# Recognizing a strand of cuticular protein 47Eg

A tyrosine, able to offer both a broad aromatic face and a hydroxyl, stood amid a largely nonpolar strand of the target, the chitin-binding R&R domain of Drosophila melanogaster cuticular protein 47Eg. Its partner was a 94-residue minibinder.

Target sequence: VDGFAYAVELDNSVNVQQKGDLNGEEWVVKGSQSWTSPENVPVSIQYIADANGYQVVSANPPLPTPP

Starting binder: SNYSKNRLEVSRRFRKPKGKDLVARMIADLMRDKVRNEFGLDADVSAFVEDEPYTDIPRFTIPMIVTGIKSLQEAMDIVRMAFNIQMELVEANQ

All structures and binding outcomes described here were computed, not measured.

The binder's first strand paired with the target's backbone, while its second helix covered target Phe4, Tyr6 and Val8. Each candidate introduced binder substitutions into the baseline, the best design up to that point.

## R13Q and L72V

Arg13, in the first strand, made backbone hydrogen bonds with target Asp2 and Gly3 and salt bridges with target Asp2 and Asp21. Leu72, in the second helix, touched target Val8 and Val16.

Predicted binding was essentially unchanged, and the baseline stayed. Gln13 retained only Gly3 as a partner, and Val72 only Val16. Removing a positive charge near target Lys19 may have offset the lost salt bridges.

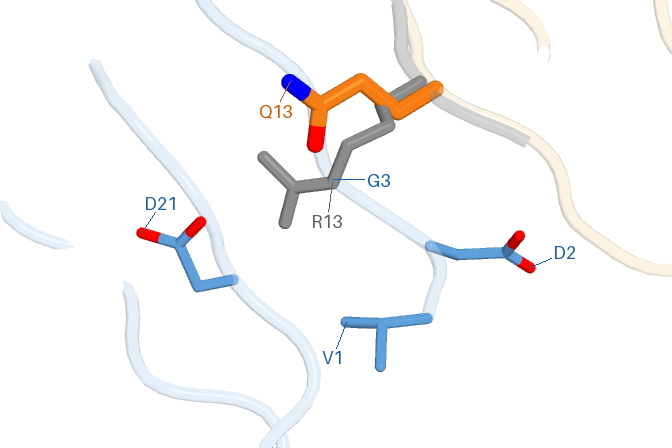
R13Q with target Val1, Asp2, Gly3 and Asp21, showing the old side chain in gray, the new in orange and target residues in blue. Here and below, any dashes link polar atoms that lie close in one sampled model; a bond that most other predictions lack is treated as absent in the text.

## S4L and A47V

Of these loop residues, Ser4 grazed target Glu9 and Ala47 had no lasting contact. The candidate was predicted to bind about as tightly and was set aside. Neither new side chain engaged the target, so the added nonpolar surface probably went unused.

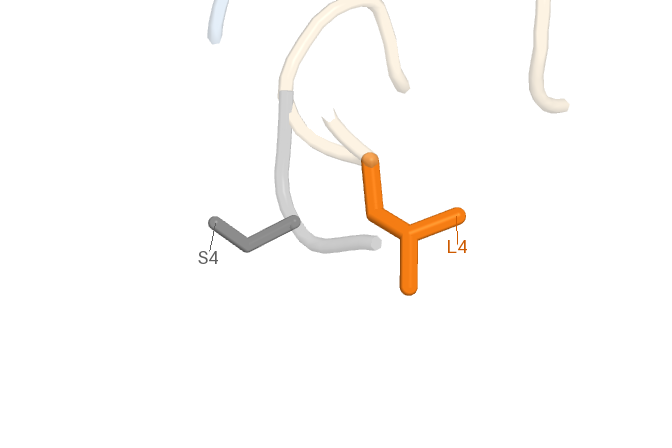
S4L in a binder loop.

## K34S and E52D

Neither Lys34, in the first helix, nor Glu52, in a loop, touched the target steadily. Modelled affinity held level, leaving the baseline in place. Asp52 lay near the like-charged target Asp2, which lost its salt bridge to binder Arg59. A new bridge between binder Lys5 and target Glu9 may have compensated.

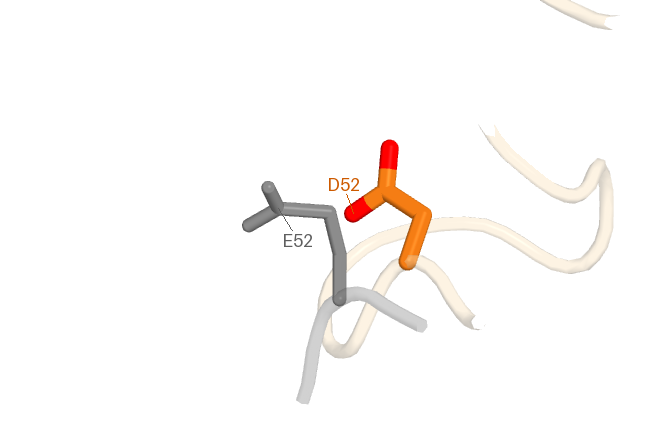
E52D in a binder loop.

## R7I and I69K

First-strand Arg7 paired with the backbone of target Glu9, and loop residue Ile69 rested against target Leu10. No appreciable change in binding was predicted, and neither substitution was kept. Ile7 preserved the pairing, which required no particular side chain. Lys69 left Leu10, but binder Asn6 settled against it, perhaps balancing the loss.

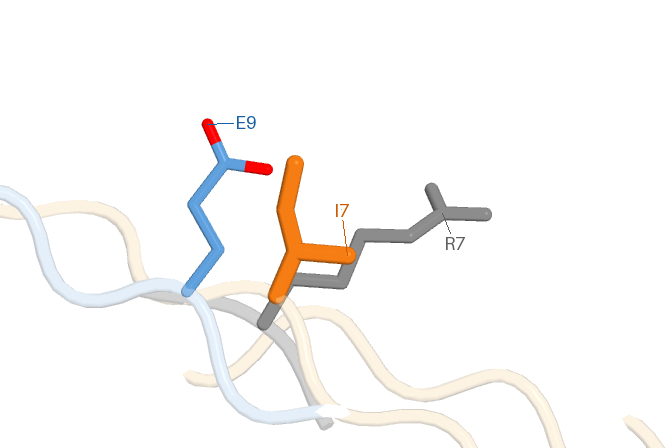
R7I beside target Glu9.

## R7L and V10I

In the first strand, Arg7 hydrogen-bonded to the backbone of target Glu9, while Val10 lay against target Tyr6. This candidate was predicted to bind far more weakly and was dropped. No reliable binding geometry emerged, so contacts could not explain the result or separate the two substitutions.

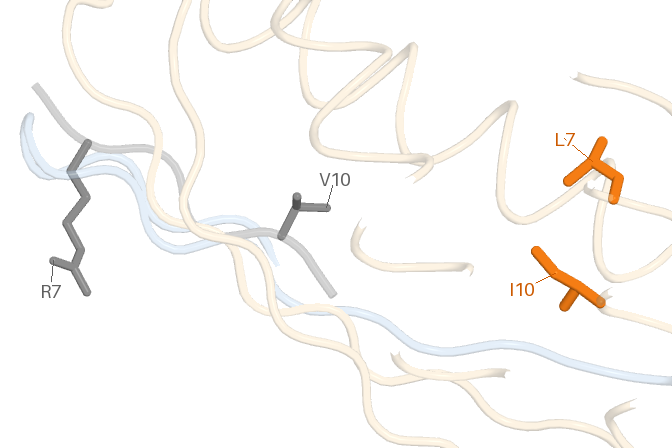
R7L and V10I, with the old binder superimposed on the new pose.

## L8W and L72W

First-strand Leu8 brushed target Tyr6, Ala7 and Val8, and helical Leu72 met target Val8 and Val16. Much weaker binding was predicted, and the baseline stood. The modelled arrangement was uncertain, although two bulky indoles might have crowded the junction of strand, helix and target.

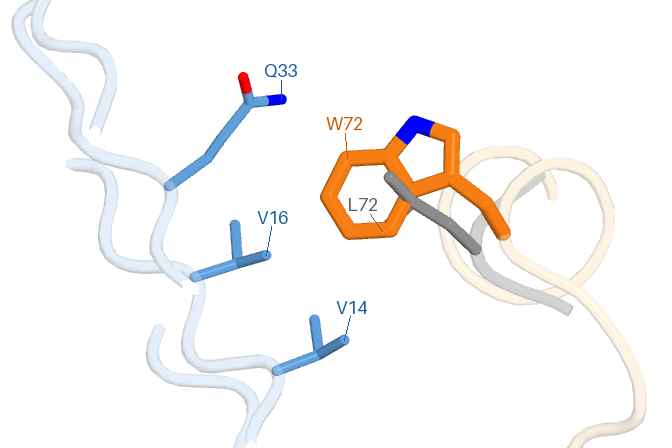
L72W with target Val14, Val16 and Gln33, the old binder overlaid on the new pose.

## I69P and Q86T

Ile69 touched target Leu10 from its loop, whereas Gln86, in the second helix, had no persistent target partner. The pair was predicted to bind far more tightly and became the baseline.

Neither new residue made steady contact. Binder Leu8 now met target Val8, and binder Asn6 met target Leu10 while giving up some hydrogen bonding. Asn6 had shifted similarly in the Lys69 candidate without benefit, so that shift alone seemed insufficient. Proline may have stiffened the loop favorably, but its effect could not be separated from that of Thr86.

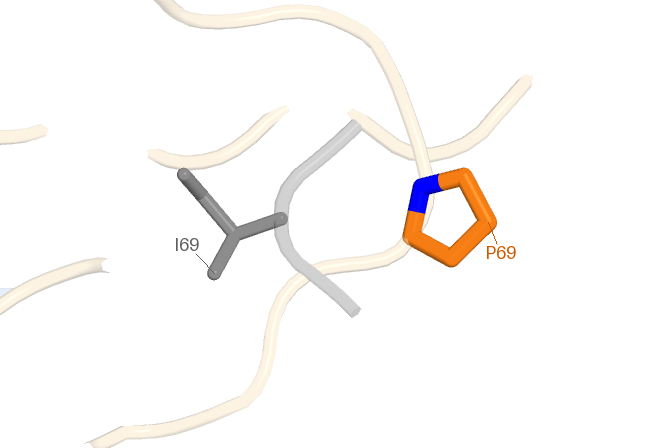
I69P, with the old binder superimposed on the new pose.

## E9W and S11V

Binder Glu9 and Ser11, in the first strand, paired with the backbones of target Ala7 and Ala5, respectively. Computed affinity scarcely moved, and the substitutions were not retained. Trp9 and Val11 made the same bonds, suggesting that these positions contributed mainly through the backbone.

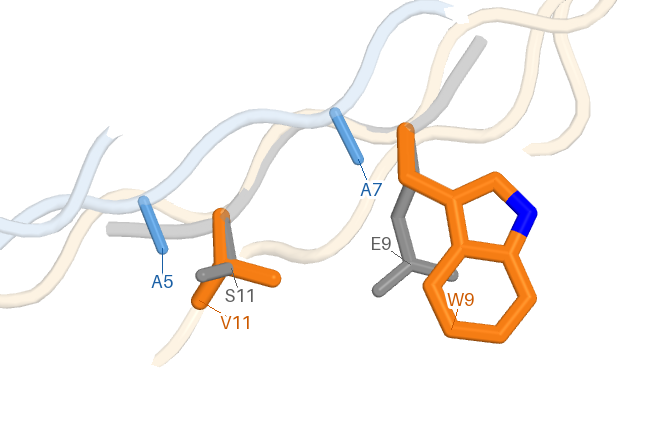
E9W and S11V with target Ala5 and Ala7.

## G19S and Q73D

Gly19, in a loop, and Gln73, in the second helix, lacked regular target contacts. Predicted to bind slightly more tightly, this candidate became the baseline. The new residues also stayed off the target, but binder Arg12 gained a salt bridge to target Asp2 and contact with target Phe4, suggesting an indirect benefit.

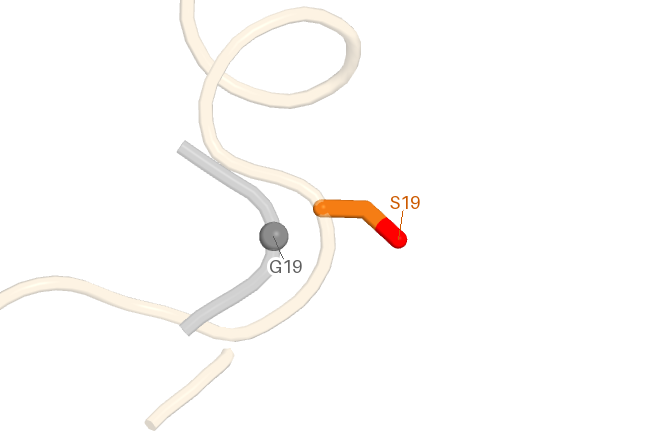
G19S in a binder loop.

## S4Y and V10F

Loop residue Ser4 now hydrogen-bonded to target Asp11, while first-strand Val10 only skimmed target Ala5 and Tyr6. The candidate was predicted to bind more weakly and was discarded.

Tyr4 leaned on Asp11 without the hydrogen bond, and Phe10 remained marginal. Binder Phe83 lost target Phe4 and Tyr6, and binder Ile57 lost target Val1. This reduced nonpolar packing plausibly caused the decline.

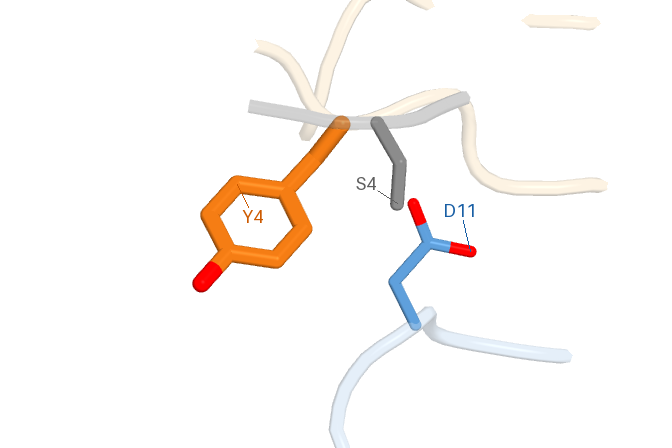
S4Y beside target Asp11.

## D21L and N84R

Binder Asp21 and Asn84, in the first and second helices, made no sustained target contact. The prediction was for similar binding, so the baseline remained. Neither replacement engaged the target. A salt bridge from binder Lys5 to target Glu9 perhaps balanced the lost hydrogen bond from binder Ser4 to target Asp11.

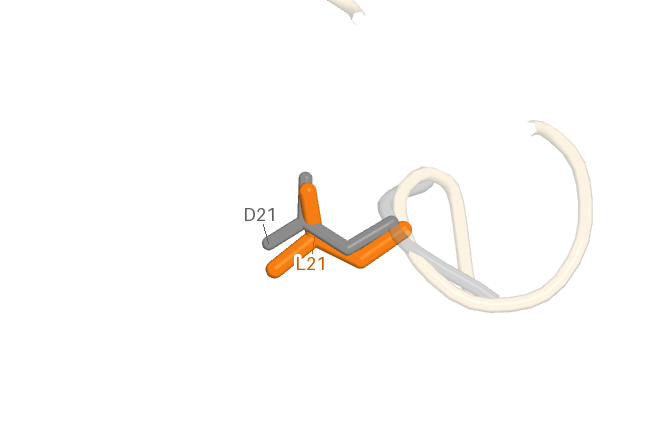
D21L in the binder's first helix.

## L22Y and P58A

Leu22, in the first helix, and Pro58, in the fourth strand, had no steady target partners. Slightly tighter binding was predicted, and both substitutions were carried forward. The contacts were unchanged and offered no explanation.

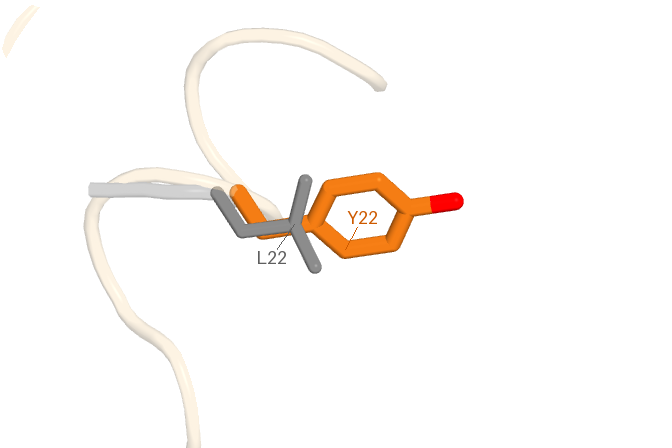
L22Y in the binder's first helix.

## V10M and M76I

Val10 lightly touched target Ala5 and Tyr6, and Met76 pressed against that tyrosine from the second helix. This pair was predicted to bind far more weakly and was dropped. No dependable pose was found. Branched isoleucine may have fitted the ring less well than flexible methionine, but Met10 could equally have been responsible.

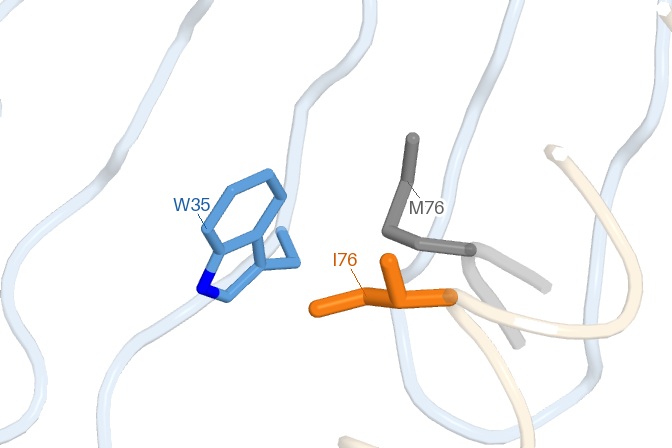
M76I with target Trp35, the old binder overlaid on the new pose.

## S11T and I57L

Ser11 paired with the backbone of target Ala5, and fourth-strand Ile57 contacted target Val1. Predicted binding weakened, and the baseline was retained.

Thr11 kept its pairing, but Leu57 lost Val1. Binder Arg13 gained salt bridges yet lost its backbone bond to target Gly3, and binder Arg12 lost its bridge to target Asp2. Because valine had been tolerated at position 11, the altered shape at position 57 seemed the likelier cause, though neither was tested alone.

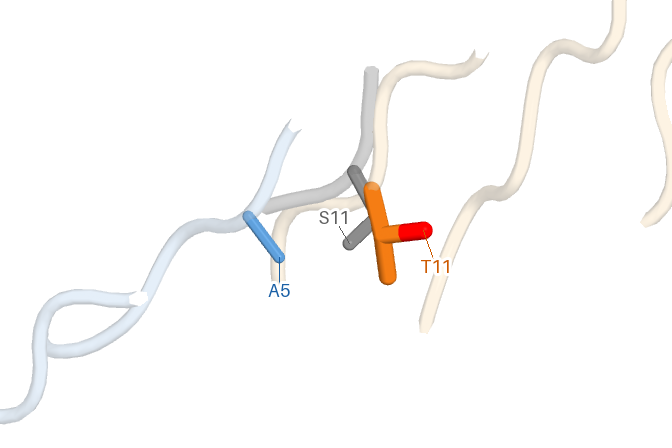
S11T beside target Ala5.

## S4K and L89I

Ser4 lay against target Asp11, while Leu89, in the second helix, had no lasting contact. Expected affinity stayed about the same, and the pair was not adopted. Ile89 remained off the target, and Lys4 touched Asp11 without forming a salt bridge, perhaps explaining why the complementary charge brought no evident gain.

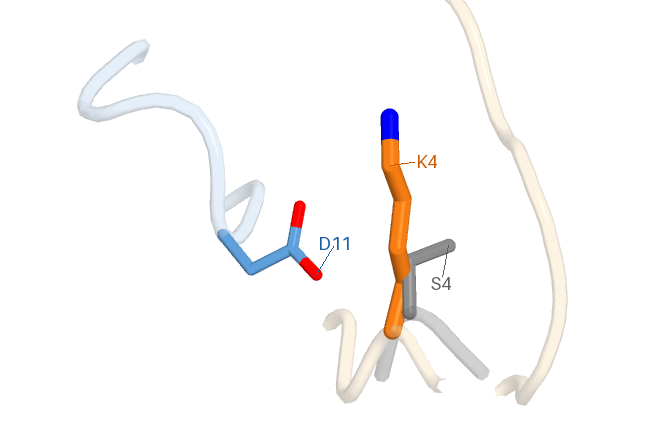
S4K beside target Asp11.

## The resulting design

The best design carried G19S, L22Y, P58A, I69P, Q73D and Q86T. It was predicted to bind far more tightly than the starting binder, through a confidently modelled interface.

Final binder: SNYSKNRLEVSRRFRKPKSKDYVARMIADLMRDKVRNEFGLDADVSAFVEDEPYTDIARFTIPMIVTGPKSLDEAMDIVRMAFNITMELVEANQ

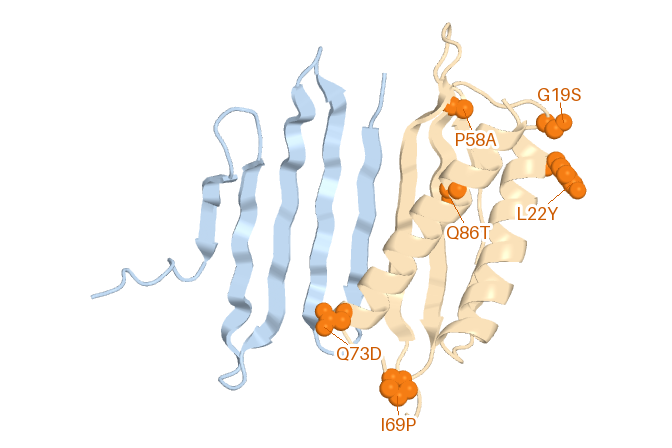
The final complex, with the target pale blue, the binder pale orange and side chains that differ from the start as orange spheres.

## What the predictions favored

The predictions favored a strand whose backbone, at binder positions 7, 9, 11 and 13, paired with target Glu9, Ala7, Ala5 and Gly3. Side chains at these positions had some latitude. Flanking the pairing, polar binder Asn6 bonded to the backbone of target Asp11, and positive binder Arg12 complemented target Asp2.

Nonpolar binder side chains supplied most of the packing. Met76, Val79 and Phe83 surrounded target Tyr6, with Phe83 also reaching target Phe4. Leu8 met target Val8, Leu72 covered target Val14 and Val16, and Ile57 held target Val1.

Every candidate that enlarged binder Val10 was predicted to bind more weakly, as were those bearing Ile76, Leu57 or tryptophans at both 8 and 72. Because substitutions came in pairs, these cautions remained provisional. Overall, the predictions favored preserving the paired strand and its nonpolar cover while varying the supporting scaffold, since none of the retained replacements steadily touched the target.